Scientist: The target is the bacterial Veg protein: MPTTIAQIKEKMEDQIGSKITLVAQTGRKRQTEHTGVLSELYPAVFVVDLEDADHSFDRVSYSYTDILTHTVEVEFL

The starting design is an 83-residue minibinder: SKEADEAAETILRRYAEDARRMIARGEKMRGRRPVYQMESAALGVSFSITLTPKGNVRERFSGLSPRNRELFEELKSLVLQLR

Predicted complex (target, then binder):
């Protein structure tokens, strides 16, 4: 089913504070996988506090539009 | 675009706030490889600031307006204080 930006934002609002896994497309045939806490939502972007092995305070952000286009995939844990 | 500029400004200011709070608490990133990153293919905007094992700051950005480049430099300055 098509997912809209509004539906994506509504789902993310329900999941603030939850642990999530992100898979981001980072180039030709390359993916980056992160696990962290969905910590903040802004009108166009969201912030994840990473829990990955390297650093417990790393912060990354992505746009909701990148979820819509499947450049970023989010799994709620 | 205006959406990209606003989103990047929001994140740059938020990351700077985080770094200022760490500085005020006397916290350091020593021995860690912190990443302050924003990536959006859809918005055409990205940036990253990391520390190397030797304590040097590595930086990159793409798609930042001149104003947002100034905010990025401010964030870099704060990260340097956290080394």
């Amino acid at each position: 089913m098509p997912t809209t930006i509004a539906q994506i934002k509504e789902k993310m609002e329900d999941q603030i504070g939850s642990k999530i896994t992100l898979v981001a497309q980072t180039g030709r045939k390359r993916q980056t996988e992160h696990t962290g806490v969905l910590s903040e939502l802004y009108p166009a972007v969201f912030v994840v506090d990473l829990e990955d092995a390297d650093h417990s305070f790393d912060r990354v952000s992505y746009s909701y539009t990148d979820i819509l286009t499947h450049t970023v995939e989010v799994e709620f844990l | 675009s205006k959406e990209a500029d606003e989103a990047a400004e929001t994140i740059l200011r938020r990351y700077a706030e985080d770094a200022r709070r760490m500085i005020a608490r006397g916290e350091k990133m020593r021995g860690r490889r912190p990443v302050y990153q924003m990536e959006s293919a859809a918005l055409g905007v990205s940036f990253s600031i990391t520390l190397t094992p030797k304590g040097n700051v590595r930086e990159r950005f793409s798609g930042l307006s001149p104003r947002n480049r100034e905010l990025f430099e401010e964030l870099k300055s704060l990260v340097l204080q956290l080394r």

How does it sit?

Colleague: Its first strand pairs with the target's strand at R59 and S61. Its first helix covers target Y42 and V45, with salt bridges to E40 and R59, while binder residues 40 to 43 meet target S63, T65 and D66. These structures and all the outcomes are computed predictions, with no binding measured.

Scientist: Binder R14, in the helix, forms a salt bridge with target E40 and lies near the like-charged R59. What does R14W do?

Colleague: Predicted affinity decreases. Tryptophan hydrogen-bonds to target E40 and Y42 and reaches V47 and R59, but this apparently cannot offset the added bulk or lost charge.

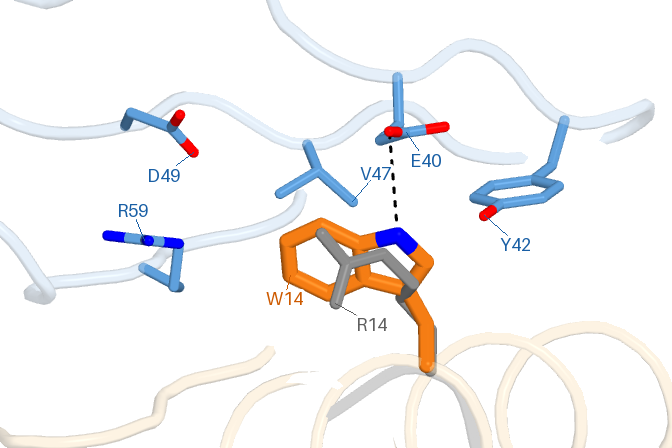
R14W near target E40, Y42, V47 and R59, with the old side chain gray, the new one orange and target residues blue. Throughout, dashed lines are the polar contacts of just the one model drawn; the discussion ignores those that don't recur across predictions.

Scientist: In the binder's loop, A41 bonds to target D66 through its backbone. What about A41L?

Colleague: It is predicted to bind worse. Leucine keeps that bond and touches target Q25 and T71, but binder Y15, D18 and Y36 lose contacts, perhaps because the pose shifts.

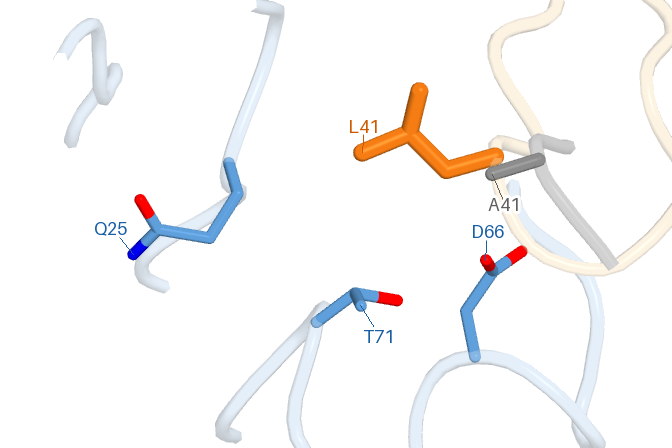
A41L with target Q25, D66 and T71.

Scientist: And A41Y, at that same backbone contact?

Colleague: Computed binding is about level. Only the bond to target D66 remains, so the ring seems to add nothing.

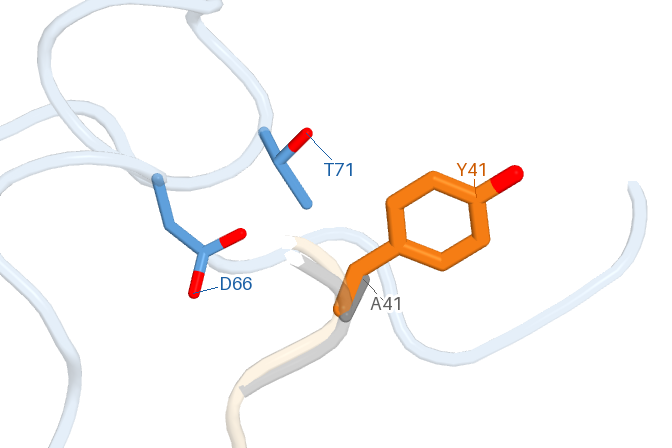
A41Y with target D66 and T71.

Scientist: Binder E39 pairs its strand backbone with target S61 and rests against Y62. How does E39R fare?

Colleague: It is inferior by the score. Arginine preserves both contacts, so they don't explain the decline.

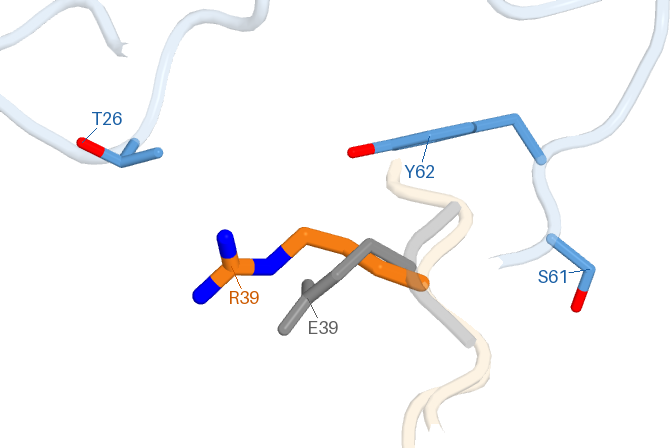
E39R beside target S61 and Y62.

Scientist: Suppose R14V, Y15H, Q37E and A41R come together. The original residues touch target E40, the strand from R59 to S61, and D66.

Colleague: That is expected to be a far weaker binder. No reliable arrangement of the complex emerges, and the blame cannot be assigned to one mutation.

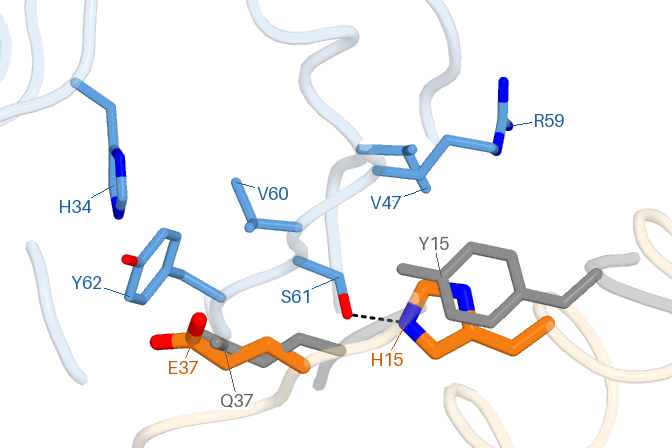
Q37E and Y15H around target R59, V60 and S61.

Scientist: Binder A42, in the loop, touches target T65 and bonds to D66 through its backbone. What follows from A42E?

Colleague: Computed binding goes down. Glutamate gains a hydrogen bond to target T69 but puts negative charge beside D66, which probably repels it. Binder Y15 also loses its bond to the target backbone.

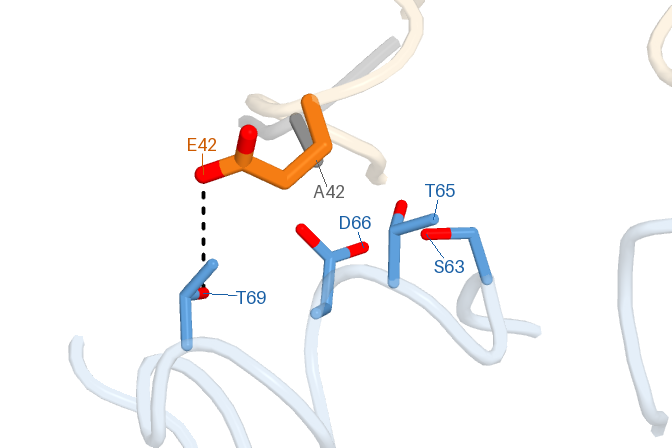
A42E among target T65, D66 and T69.

Scientist: Back at the strand position touching target S61 and Y62, what about E39K?

Colleague: It is predicted to bind worse, although both contacts persist. Since arginine behaves likewise, positive charge may be unwelcome here.

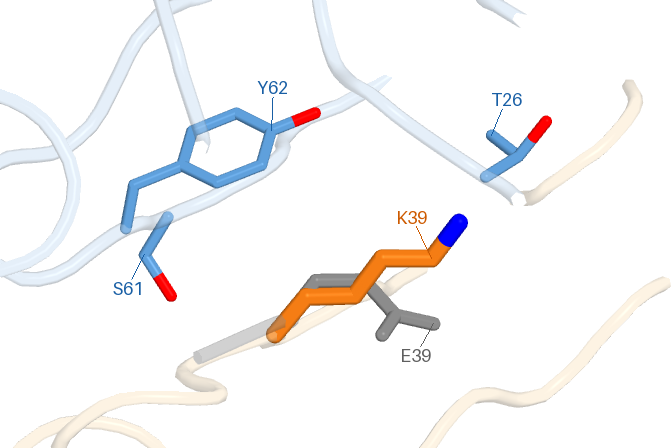
E39K beside target S61 and Y62.

Scientist: From the binder's helix, Y15 lies against target R59 and hydrogen-bonds to both the backbone and side chain of S61. What does Y15H do alone?

Colleague: Predicted affinity decreases. Histidine still touches target R59 but makes neither bond, probably because it cannot reach as far as tyrosine's hydroxyl.

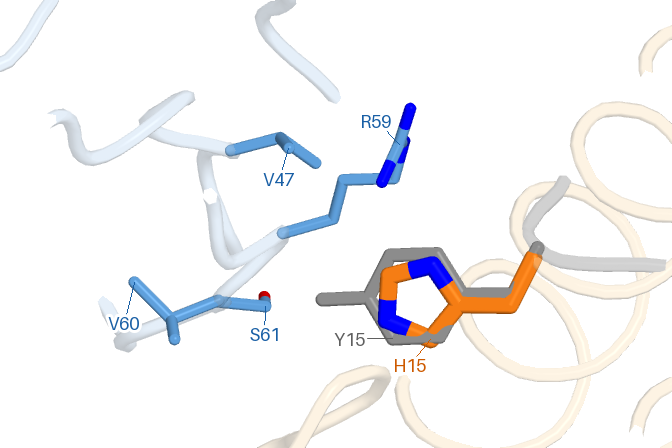
Y15H near target R59 and S61.

Scientist: Now take Y15W, D18Y, V35T and E39Y. Binder Y15 and E39 meet target S61, D18 forms a salt bridge with target R59, and V35 pairs with that arginine's backbone.

Colleague: The design roughly ties with the incumbent by the score. Tryptophan spreads over target R59 to S61, position 35 gains a backbone bond to D58, and strand pairing holds. These gains may balance the lost salt bridge and tyrosine hydrogen bonds.

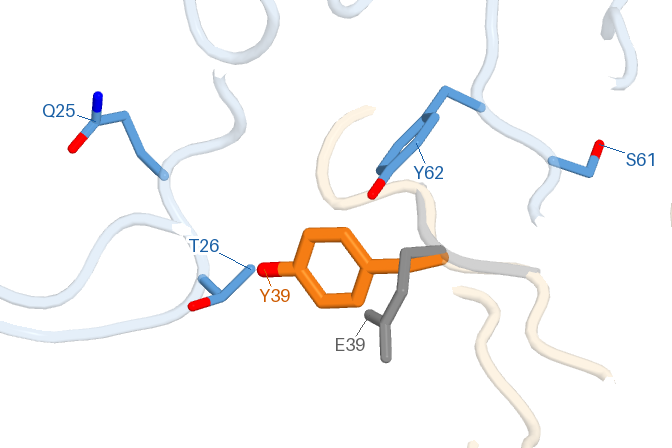
E39Y with target Q25, T26, S61 and Y62.

Scientist: The binder's helix sets I11 against target Y42, V45 and S61. What happens with I11L?

Colleague: Computed binding goes down sharply. Leucine touches the same residues, yet binder Y15 loses both bonds to target S61. Moving the side chain's branch point may change how the helix seats, even with hydrophobicity preserved.

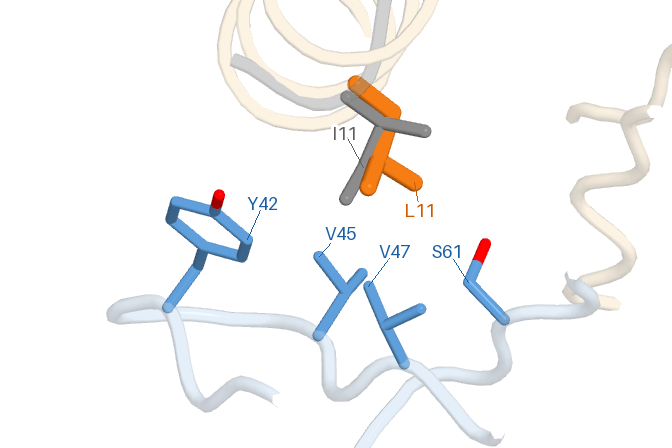
I11L against target Y42, V45 and S61.

Scientist: And A42Q, where alanine meets target T65 and D66?

Colleague: It is expected to be a weaker binder. Glutamine touches target T65 and T69, but the backbone bond to D66 disappears. Taken with glutamate, this suggests that longer side chains fit poorly, even uncharged ones.

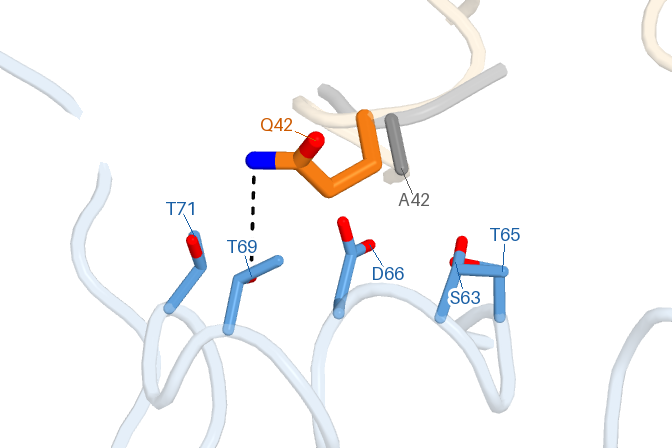
A42Q among target T65, D66 and T69.

Scientist: What about R14T, V35A, Q37E and A41R? The originals supply the salt bridge to target E40, pairing with R59 and S61, and a backbone bond to D66.

Colleague: Predicted affinity hardly changes. Threonine hydrogen-bonds to target Y42, arginine touches T71, and the backbone bonds survive. Those bonds need no particular side chain, which may explain the tolerance.

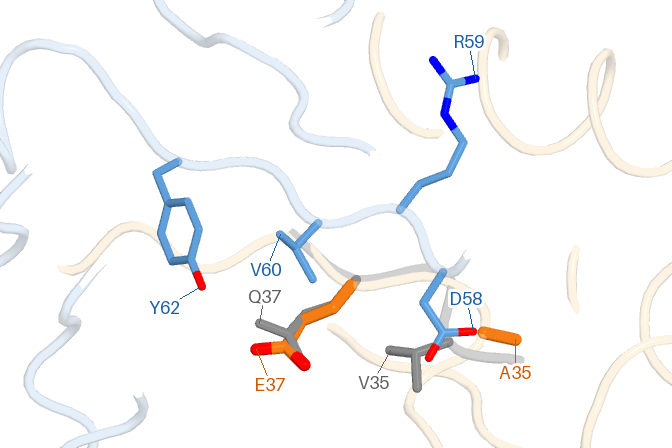
Q37E and V35A along target D58, R59, V60 and Y62.

Scientist: On the binder's strand, Y36 leans against target R59. How does Y36E do?

Colleague: By the score, it is inferior. Glutamate forms a salt bridge with target R59, but binder Q37 loses its backbone pairing there. The aromatic ring probably supports this region better than an exposed charge pair does.

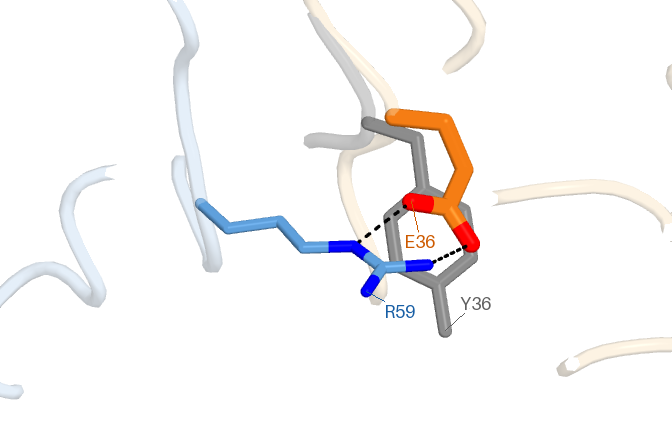
Y36E beside target R59.

Scientist: Binder S40 ends the strand, hydrogen-bonding to target S63 and D66. What does S40N give?

Colleague: It is predicted to bind much worse. Asparagine touches target Y62 and bonds to the backbone of S63, but serine's bonds are lost, as is one from binder Y15 to target S61. The site seems sized for a small hydroxyl.

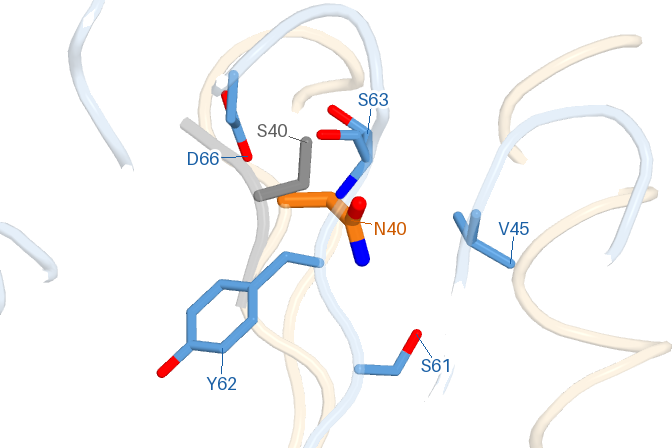
S40N with target Y62, S63 and D66.

Scientist: Binder M38, also on the strand, only grazes target V45 and S61. And M38L?

Colleague: Predicted affinity increases, and this design replaces the start as the incumbent. Leucine settles against target S61, although binder D18 loses its packing with target R59. A branched, less flexible side chain may fit this space better.

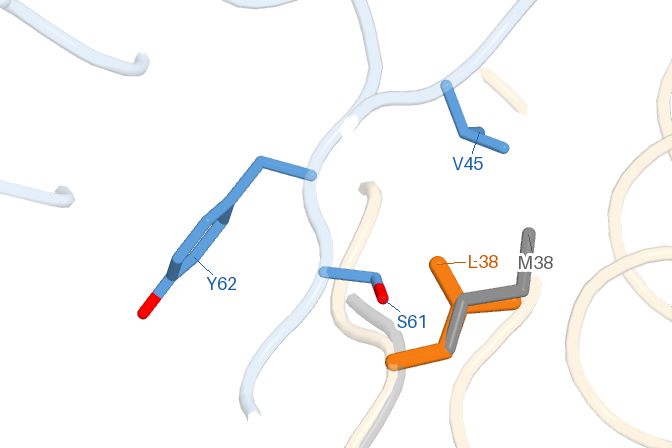
M38L near target V45, S61 and Y62.

Scientist: With L38 kept, what does A41H do at the backbone contact with target D66?

Colleague: Computed binding stays about the same, so alanine remains. Histidine keeps the bond and, like tyrosine, finds no further partner.

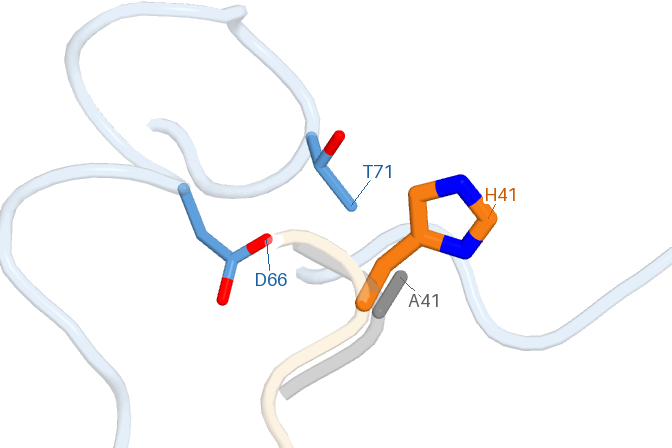
A41H with target D66 and T71.

Scientist: Early in the binder's strand, P34 just brushes target D58. What about P34L?

Colleague: It is predicted to bind better and becomes the incumbent. Leucine lies against target F57, while binder R33 gains a salt bridge to target D52 and contact with S56. Binder Y15 also bonds to the backbone of target R59. Replacing proline plausibly frees the strand while adding hydrophobic contact.

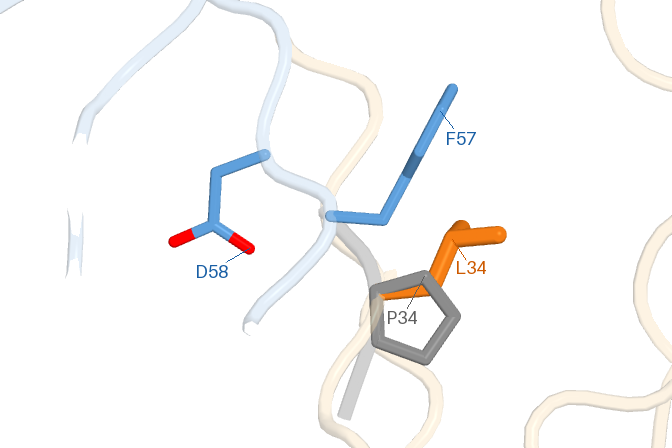
P34L beside target F57 and D58.

Scientist: On that incumbent, consider Y15K, R32T, A41E and A42W. Binder Y15 meets target R59 and S61, loop residue R32 touches target H55, and the alanines bond to target D66.

Colleague: Predicted affinity decreases steeply, with no dependable pose to inspect. The single mutations at binder positions 15 and 42 make those suspects, but nothing here isolates a cause.

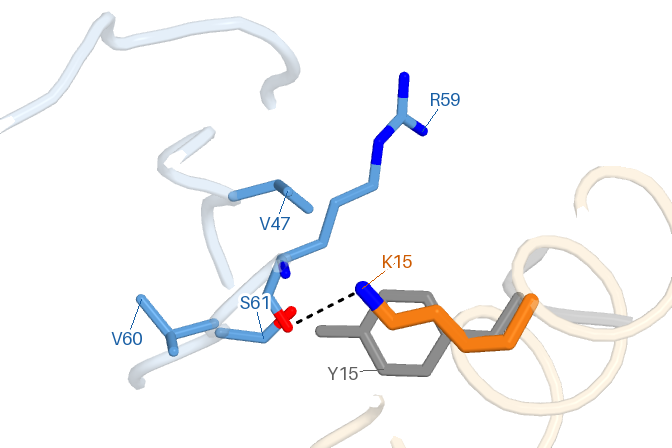
Y15K near target V47, R59 and S61.

Scientist: What of A19V, R32E, V35K and A41E? In the binder, helix residue A19 has no consistent partner, R32 touches target H55, V35 runs along target F57 to R59, and A41 bonds to target D66.

Colleague: This design is superior by the score, so all four are kept. The mutated positions show the same contacts as before, and a few elsewhere vanish, including binder R33's salt bridge to target D52. The contacts leave the gain unexplained, and no single mutation can take the credit.

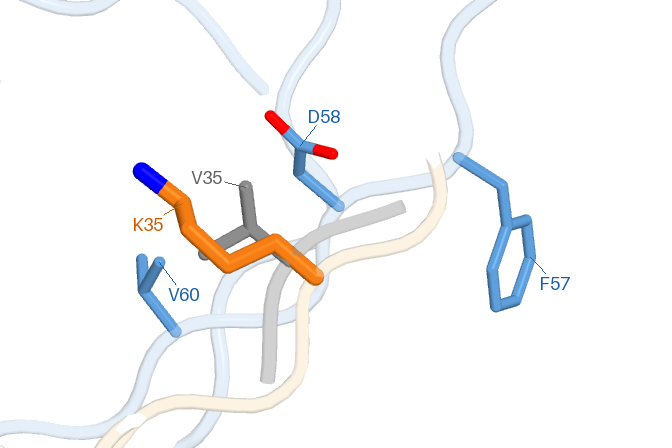
V35K along target F57, D58 and V60.

Scientist: Which design is best overall?

Colleague: The one carrying A19V, R32E, P34L, V35K, M38L and A41E, which is expected to be a far stronger binder than the start. Its confidently modelled interface extends the backbone pairing to target H55 and F57.

Its sequence is: SKEADEAAETILRRYAEDVRRMIARGEKMRGERLKYQLESEALGVSFSITLTPKGNVRERFSGLSPRNRELFEELKSLVLQLR

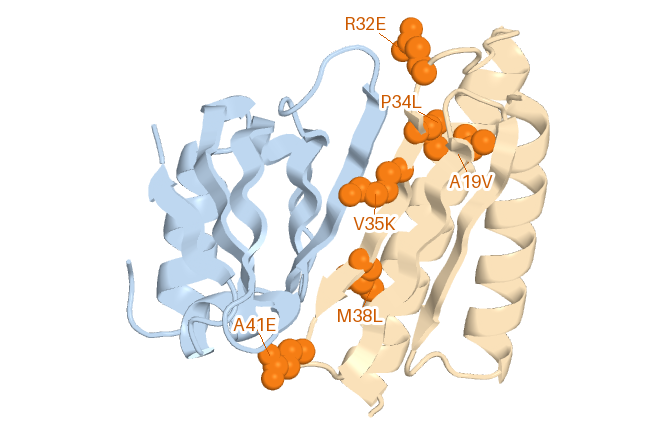
The final complex, with the target pale blue, the binder pale orange and side chains that differ from the start as orange spheres.

Scientist: So what does this target want from a binder?

Colleague: The predictions favor a strand whose positions 33, 35, 37 and 39 pair with the target backbone from H55 to S61, with leucines at 34 and 38 against target F57 and S61. On the binder's helix, they favor isoleucine at 11 over target Y42 and V45, and tyrosine at 15 reaching target S61. They also favor an aromatic ring at binder position 36 against target R59, serine at 40 bonding to target D66, and a small alanine at 42.

Binder positions 35 and 41 work mainly through their backbones and accept varied side chains, though leucine at 41 is disfavored. The predictions argue against tryptophan at 14, positive charge at 39 and longer side chains at 40 or 42, and against gaining a new contact at the expense of the strand pairing.